# Residue replacements in a minibinder against a phasin family protein

The target is a phasin family protein from Hufsiella arboris.

Target sequence: MAILNVSDLLNTMLGAAKESAAEKWPVMKDLATLSFKNISQNLVQIELMKLKGTITEEQSKLLIEMQKNAFKMMLLAQETVGLLIVEHTLNAALDAVRAVVNTAVGWTII

Starting binder: DDDDDDDDDAGLFAFAFSPFFAGNKITEGFFRNSDSDDDDDTPFLRYADKIFEDALKLLIEWKEERAKKQ

Predicted structure:
């Protein structure tokens, strides 16, 4: 049975992202929430496919890198949001769930 | 109609939001089709990842150019 839970991942990432984004959080919140929900769902699905033996470590890393780049592009579309705060916010969110995700999947995918 | 784009801002906006929707379609397609014995999706995923990286670089360059002119 899979260990990862979408709501737990999302809420943990949002808490870290909010702290990292600080005064920019109100501008970033809606798009970041949408993107982190998508990332959380993908992480759960990757764990399920790993348990079924239908995904490789390389495929998992490629999917995650694509989602990280999509996050950056989505948030950078906002006029007042720069690359530095976008990267710090993403990294803070991923750092918050890194150990539980990589332990559950068994690969270093984030 | 096909050589003019009256909605340049709409095109740029769609460019910036397209990676989110395209990423969703790519990953949903991958998750749905992963049981196929005939297909190795890895080359497609590498190609898609490169496209996203190139698109991000272009967006960053565009934002930097706008910041200089403001």
């Amino acid at each position: 049975m899979a260990i990862l839970n979408v709501s737990d991942l999302l809420n943990t990432m949002l808490g870290a992202a909010k702290e990292s984004a600080a005064e920019k959080w109100p501008v970033m919140k809606d798009l970041a929430t949408l993107s982190f929900k998508n990332i959380s769902q993908n992480l759960v699905q990757i764990e399920l496919m790993k348990l079924k033996g239908t995904i490789t470590e390389e495929q998992s890393k490629l999917l995650i890198e694509m989602q990280k780049n999509a996050f950056k592009m989505m948030l950078l579309a906002q006029e007042t949001v720069g690359l530095l705060i976008v990267e710090h916010t993403l990294n803070a969110a991923l750092d918050a769930v890194r150990a539980v995700v990589n332990t559950a999947v068994g690969w270093t995918i984030i | 109609d096909d050589d003019d784009d009256d909605d340049d801002d709409a095109g740029l906006f769609a460019f910036a939001f397209s990676p989110f929707f395209a990423g969703n379609k790519i990953t949903e397609g991958f998750f749905r089709n992963s049981d196929s014995d005939d297909d190795d999706d890895t080359p497609f995923l590498r190609y898609a990842d490169k496209i996203f990286e190139d698109a991000l670089k272009l967006l960053i360059e565009w934002k930097e150019e706008r910041a200089k002119k403001q």

All structures and binding effects here are model predictions, and experiments might show something different.

## Mutant 1: serine 34 to leucine, lysine 63 to arginine

Binder Ser34, in a loop, grazes target Met49 and Thr54. Lys63, on binder helix 2, rests against target Leu76 and hydrogen-bonds to the backbone of Leu76, Gln78 and Val81.

Predicted affinity for this mutant stays about the same, so the starting design remains the running best. Leu34 packs against target Met49, Thr54 and Ile55, but binder Phe30 loses Met49. Arg63 keeps the bonds to target Leu76 and Val81 and meets Glu79. Gains and losses may cancel.

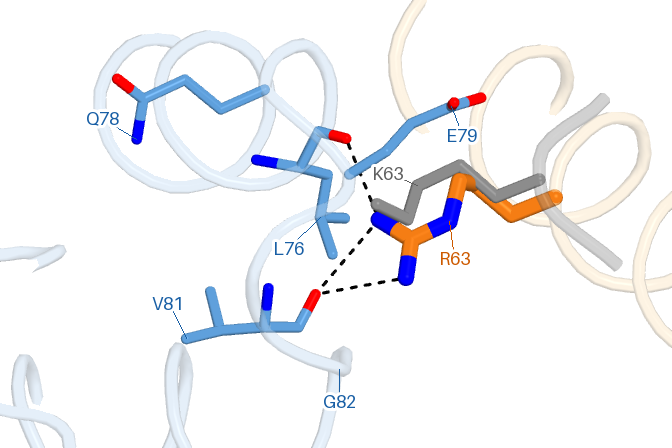
Binder lysine 63 to arginine near target Leu76, Glu79 and Val81, with the old side chain gray, the new one orange and target residues blue. Dashes in these pictures mark polar contacts in a single prediction; a bond that most other predictions lack is treated as absent in the text.

## Mutant 2: aspartate 40 to tryptophan, leucine 56 to methionine

On binder helix 2, Asp40 brushes target Gln59, while Leu56 sits against target Asn69, Lys72 and Met73.

The prediction flags a possible affinity loss. Trp40 finds no stable partner, and Met56 keeps target Lys72 and Met73 but loses Asn69. An unbranched chain may fit this patch less well, though either replacement could be responsible.

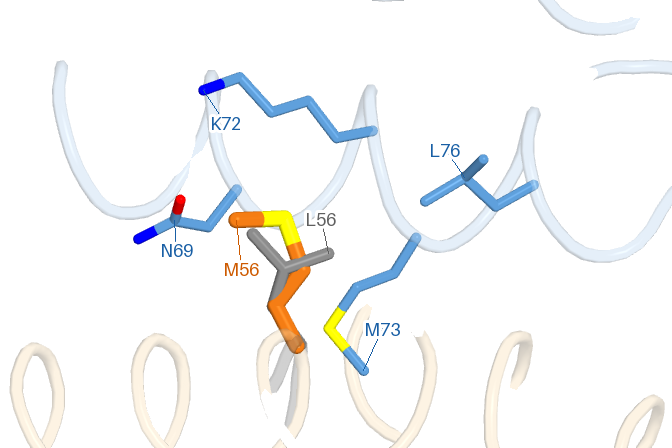
Binder leucine 56 to methionine beside target Asn69, Lys72 and Met73.

## Mutant 3: aspartate 35 to asparagine, serine 36 to glycine, alanine 48 to serine, phenylalanine 52 to serine

In the binder loop, Asp35 skims target Thr54 and Ser36 has no lasting contact. On helix 2, Ala48 just reaches target Met66, and Phe52 covers target Met66, Ala70 and Met73.

With these replacements, the binder is predicted to grip the target better, and it becomes the running best. Ser52 hydrogen-bonds to target Asn69. Binder Ser48 and Asp49 now press on target Met66, which binder Ile26 releases. Asn35 grazes target Lys52, and Gly36 stays free. Trading a bulky ring for a small polar group may let helix 2 settle closer, but no replacement is tested alone.

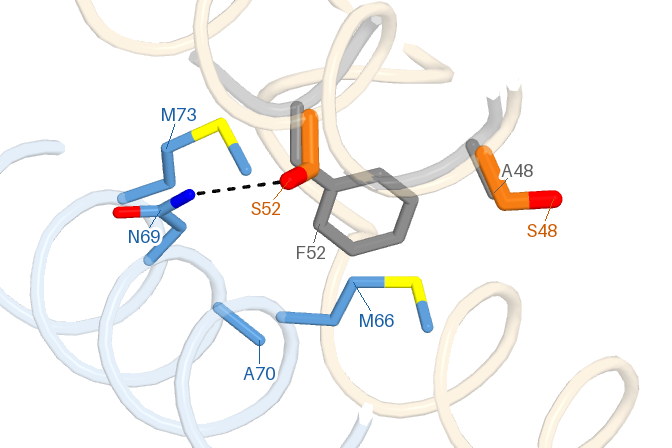
Binder phenylalanine 52 to serine and alanine 48 to serine, with target Met66, Asn69, Ala70 and Met73.

## Mutant 4: phenylalanine 20 to tyrosine, phenylalanine 31 to alanine, leucine 45 to methionine, leucine 59 to tyrosine

On binder helix 1, Phe20 contacts target Leu34, Ser35, Asn38 and Met74, and Phe31 nestles among target Asn42, Gln45, Ile46, Met49 and Leu63. On helix 2, Leu45 meets target Gln59, Leu62 and Leu63, and Leu59 meets target Met73.

The entry for this mutant is a large predicted regression from the running best. It cannot be placed reliably on the target, so its contacts are unknown. Removing the well-surrounded Phe31 ring is a plausible cause, though the other replacements may contribute.

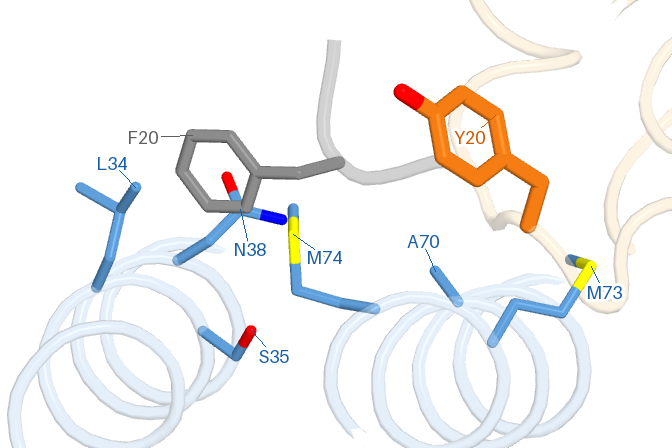
Binder phenylalanine 20 to tyrosine, overlaid on the earlier pose near target Leu34, Ser35, Asn38 and Met74.

## Mutant 5: phenylalanine 17 to valine, leucine 56 to phenylalanine

Phe17, on binder helix 1, leans on target Ala77. Binder Leu56 lies against target Asn69, Lys72 and Met73.

With this pair, the modelled binder holds the target less firmly. Val17 meets target Met74, while Phe56 gains target Leu83 but loses Asn69. Binder Leu45 also loses target Leu63. As in mutant 2, the setback accompanies the loss of Asn69, suggesting that shape matters at binder position 56.

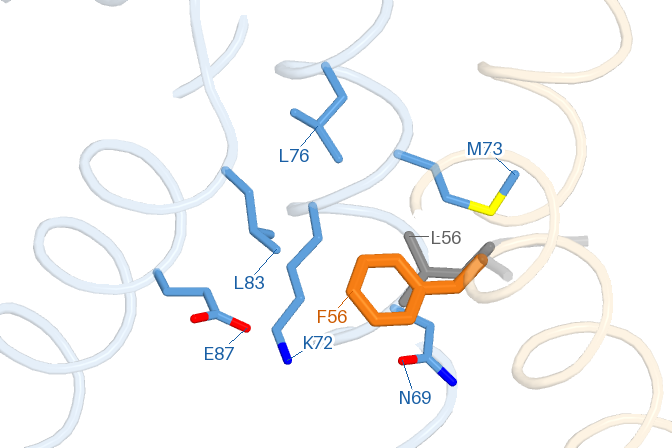
Binder leucine 56 to phenylalanine among target Asn69, Lys72, Met73 and Leu83.

## Mutant 6: proline 19 to leucine, isoleucine 60 to lysine

Pro19, on binder helix 1, touches target Met73, and Ile60, on helix 2, touches target Leu83.

The mutant shows essentially unchanged binding in the prediction and is set aside. Leu19 makes no persistent contact. Lys60 still reaches target Leu83, probably because its hydrocarbon stem can stand in for isoleucine.

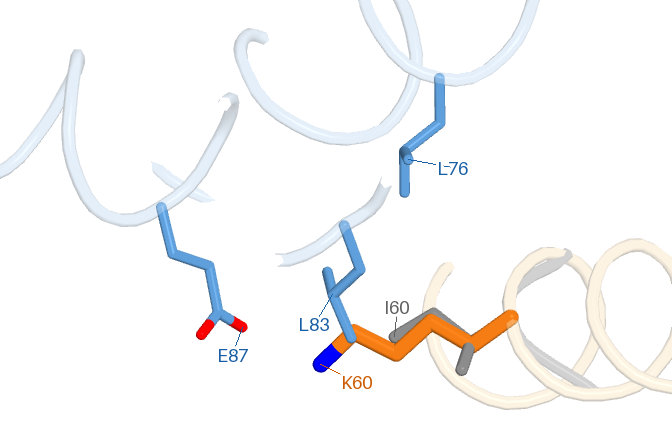
Binder isoleucine 60 to lysine near target Leu76, Leu83 and Glu87.

## Mutant 7: leucine 56 to valine, leucine 59 to isoleucine

Both binder leucines contact target Met73 from helix 2, and Leu56 also reaches target Asn69 and Lys72.

Predicted affinity stays about level, and the running best stands. Val56 retains the leucine's partners, Ile59 adds target Leu76, and binder Ser52 now packs against target Asn69. Compact, branched side chains seem to suit position 56, since valine preserves the contact that methionine and phenylalanine lose.

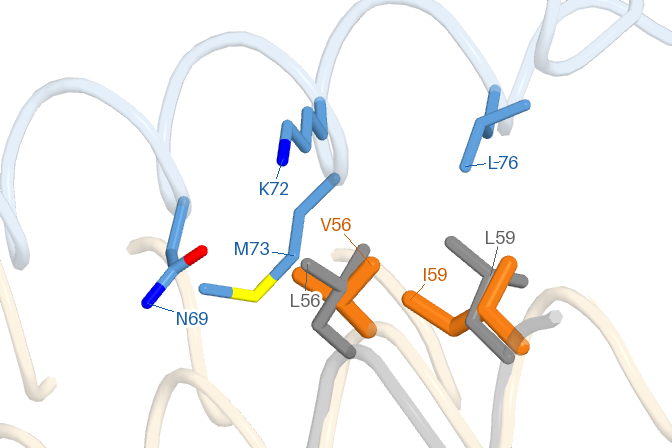
Binder leucine 56 to valine and leucine 59 to isoleucine, with target Asn69, Lys72, Met73 and Leu76.

## Mutant 8: serine 34 to lysine, lysine 63 to methionine

Binder Ser34 lightly touches target Met49 and Thr54. Binder Lys63 bonds to the target backbone at Leu76, Gln78 and Val81.

This pair is flagged for a large predicted affinity loss. No dependable bound arrangement emerges. Methionine cannot donate the hydrogen bonds that lysine and arginine supply, a likely cause, although the new charge in the loop could also hurt.

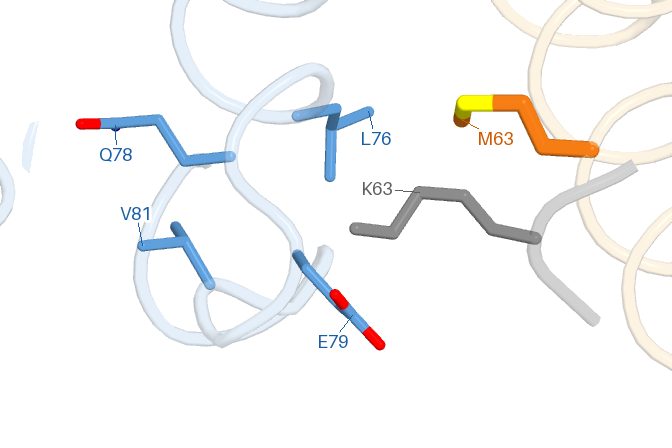
Binder lysine 63 to methionine, overlaid on the earlier pose beside target Leu76, Gln78, Glu79 and Val81.

## Mutant 9: glycine 23 to isoleucine, threonine 27 to isoleucine

These binder residues sit a turn apart on helix 1. Gly23 scarcely reaches target Gln67, and Thr27 rests on target Leu63.

With both isoleucines, the binder is expected to grip the target better, and this becomes the running best. Ile23 packs against target Met66 and Ala70, and Ile27 against target Leu63, Met66 and Gln67. Binder Phe20 loses target Leu34, and binder Ala55 eases off target Met73. Together the isoleucines probably fill spare room over a largely hydrophobic surface.

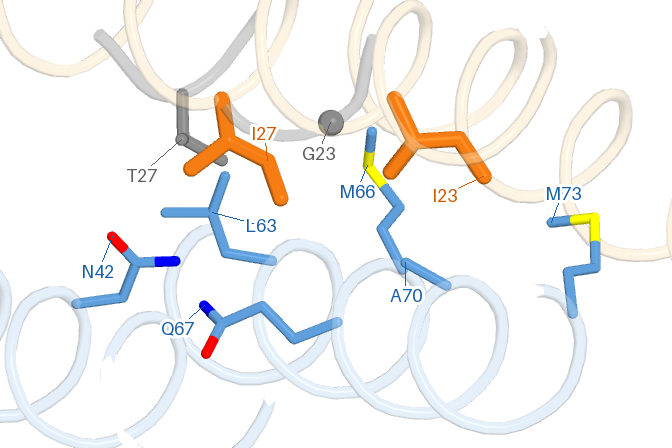
Binder glycine 23 to isoleucine and threonine 27 to isoleucine, with target Leu63, Met66, Gln67 and Ala70.

## Mutant 10: asparagine 24 to glutamine, aspartate 41 to histidine, aspartate 49 to lysine, glutamine 70 to arginine

Asn24, on binder helix 1, brushes target Asn38 and Asn42. On helix 2, Asp41 grazes target Gln59, and Asp49 contacts target Leu62 and Met66. The binder's terminal Gln70 hydrogen-bonds to target Glu79.

The entry here is no appreciable predicted change from the running best, which is kept. Gln24 settles on target Asn38, His41 still grazes target Gln59, and Lys49 adds target Glu65, while Arg70 has no stable contact. Position 49 appears to accept either charge.

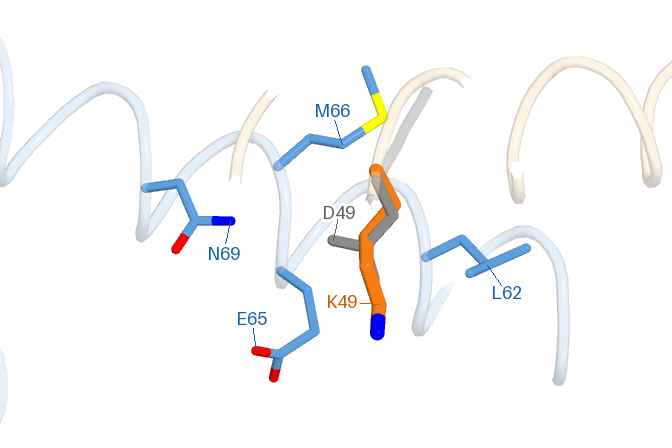
Binder aspartate 49 to lysine beside target Leu62, Glu65 and Met66.

## Mutant 11: leucine 45 to asparagine, alanine 55 to serine

On binder helix 2, Leu45 fits against target Gln59, Leu62 and Leu63, and Ala55 skims target Met73.

With these replacements, the binder is predicted to hold the target far less firmly. Its placement becomes uncertain. Both put polar groups beside hydrophobic target side chains, where they would probably shed water without adequate compensation. Leu45 has more contact to lose, but the effects are not separated.

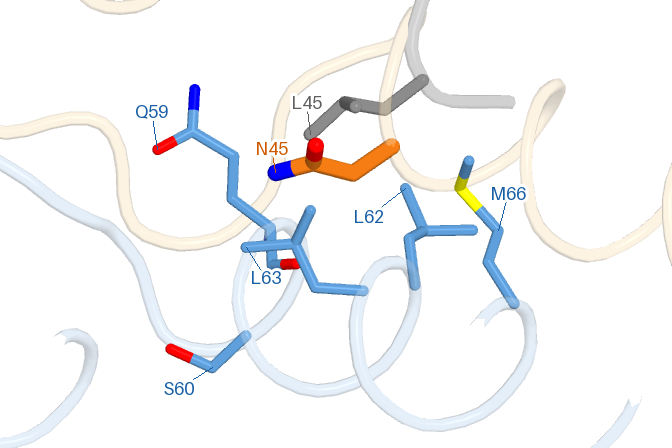
Binder leucine 45 to asparagine, overlaid on the earlier pose near target Gln59, Leu62 and Leu63.

## Mutant 12: threonine 42 to arginine, leucine 59 to valine

On binder helix 2, Thr42 touches target Glu58 and hydrogen-bonds to target Gln59. Binder Leu59 spans target Met73 and Leu76.

The mutant shows poorer computed binding. Arg42 lies against target Gln59 but loses the hydrogen bond and the Glu58 contact. Val59 keeps the leucine's partners, and binder Ala55 regains target Met73. The missing bond is a likely cause, though the smaller valine may share the blame.

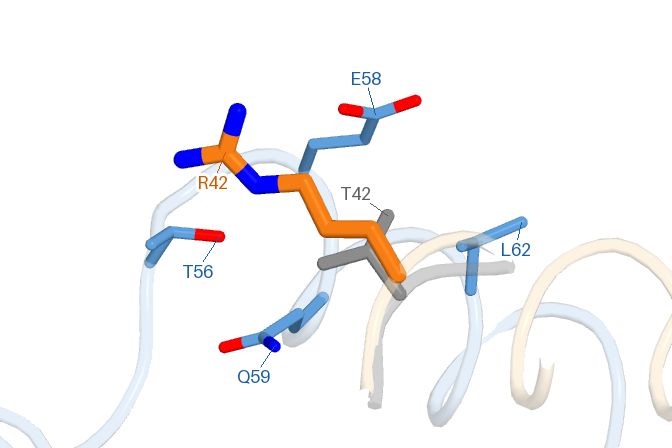
Binder threonine 42 to arginine near target Glu58, Gln59 and Leu62.

## Mutant 13: asparagine 24 to glutamine, arginine 32 to alanine, glutamate 53 to aspartate, arginine 66 to leucine

On binder helix 1, Asn24 grazes target Asn38 and Asn42, and Arg32 has no regular target partner. On helix 2, Glu53 just reaches target Asn69, and Arg66 target Glu79.

Predicted affinity goes down sharply. No trustworthy complex results, and such faint original contacts do not explain the drop. Gln24 is tolerated in mutant 10, which points tentatively to the other replacements.

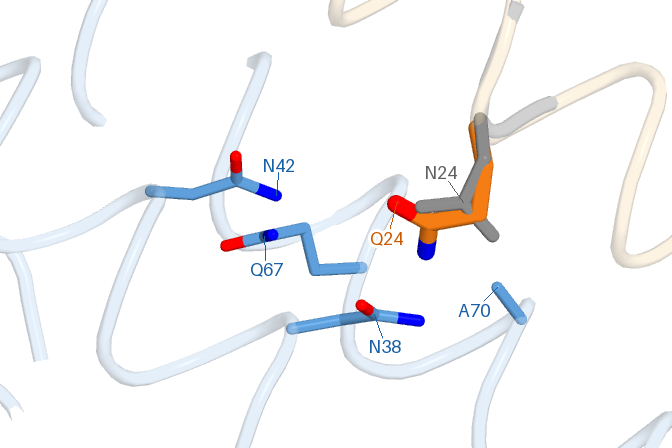
Binder asparagine 24 to glutamine with target Asn38, Asn42 and Gln67.

## Mutant 14: phenylalanine 17 to tryptophan, phenylalanine 20 to tyrosine, asparagine 35 to leucine, aspartate 41 to glutamate

Binder Phe17 contacts target Met74, and Phe20 contacts target Ala70 and Met74. Binder Asn35 and Asp41 brush target Thr54 and Gln59, respectively.

The prediction flags this set as possibly neutral for affinity, and it is not carried forward. Trp17 adds target Leu31, Tyr20 and Glu41 keep their predecessors' contacts, and Leu35 has none that lasts. Tyrosine seems acceptable at position 20, making it a less likely culprit in mutant 4.

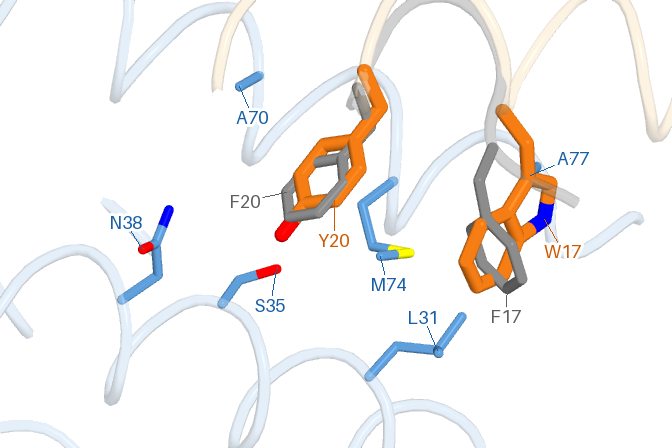
Binder phenylalanine 17 to tryptophan and phenylalanine 20 to tyrosine, with target Leu31, Ala70 and Met74.

## Mutant 15: phenylalanine 31 to methionine, alanine 55 to asparagine, isoleucine 60 to phenylalanine, lysine 63 to tyrosine

Binder Phe31 sits among target Asn42, Gln45, Ile46, Met49 and Leu63. On binder helix 2, Ala55 grazes target Met73, Ile60 meets target Leu83, and Lys63 bonds to the target backbone.

This mutant enters as a large computed regression from the running best. The model cannot settle on how it docks. Earlier large losses also involve removing Phe31 or the positive charge at position 63, so both are suspects, as is another polar replacement for Ala55.

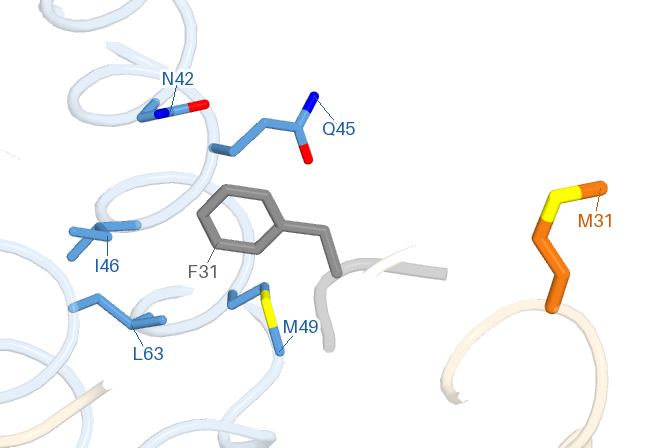
Binder phenylalanine 31 to methionine, overlaid on the earlier pose among target Asn42, Gln45, Ile46, Met49 and Leu63.

## Mutant 16: phenylalanine 15 to histidine, phenylalanine 17 to valine

On binder helix 1, Phe15 makes no sustained target contact, and Phe17 rests on target Met74.

With this pair, the modelled binder holds the target more firmly and becomes the running best. Neither new residue steadily touches the target. Binder Leu12 gains target Ala77, and target Met73 exchanges binder Pro19 for Ala55. The benefit may be indirect, and the contacts leave its cause unclear. Val17 also occurs in mutant 5, so it does not guarantee a gain.

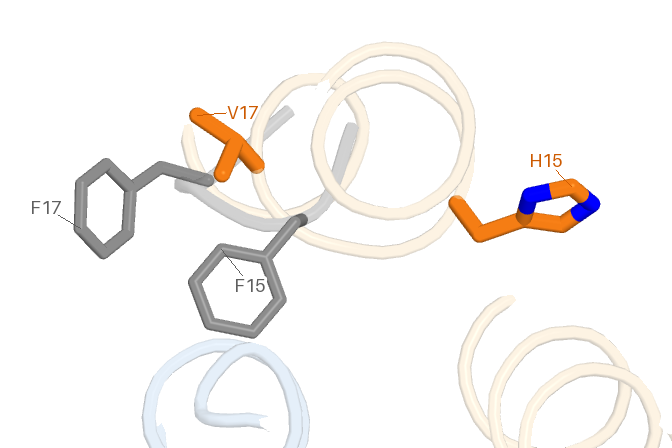
Binder phenylalanine 15 to histidine and phenylalanine 17 to valine, with the old binder overlaid on the new pose and no target residue near enough to draw.

## The overall best design

Mutant 16 is the overall best, with a confidently modelled interface and far better predicted binding than the start. It carries Asn35, Gly36, Ser48 and Ser52 from mutant 3, Ile23 and Ile27 from mutant 9, and its own His15 and Val17.

Final binder: DDDDDDDDDAGLFAHAVSPFFAINKIIEGFFRNSNGDDDDDTPFLRYSDKISEDALKLLIEWKEERAKKQ

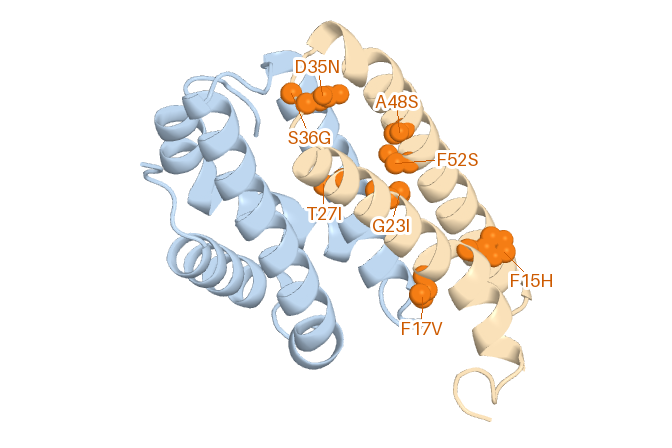
The final complex, with the target pale blue, the binder pale orange and side chains that differ from the start as orange spheres.

## What this target wants from a binder

The predictions favor hydrophobic coverage of the target's helical surface from Leu62 to Ala77, extending to Ile46 and Met49. Binder helix 1 supplies an aromatic ring at position 20, isoleucines at 23 and 27, and phenylalanines at 30 and 31. Helix 2 supplies Leu45, a small Ala55, leucine or valine at 56, and leucine or isoleucine at 59.

They also favor specific polar contacts: binder Thr42 to target Gln59, binder Ser52 to target Asn69, and lysine or arginine at binder position 63 to the target backbone around Leu76 and Val81. In the final model, binder Arg46 and Arg66 form salt bridges with target Glu58 and Glu79, respectively.

In the binder, the predictions argue against removing the Phe31 ring, placing polar residues at 45 and 55, using methionine or phenylalanine at 56, and giving up the hydrogen bonds at 42 or the positive charge at 63. Extra bulk is not reliably helpful, since favored mutants shed phenylalanines at 15, 17 and 52. Every mutant combines replacements, so each of these preferences remains an inference.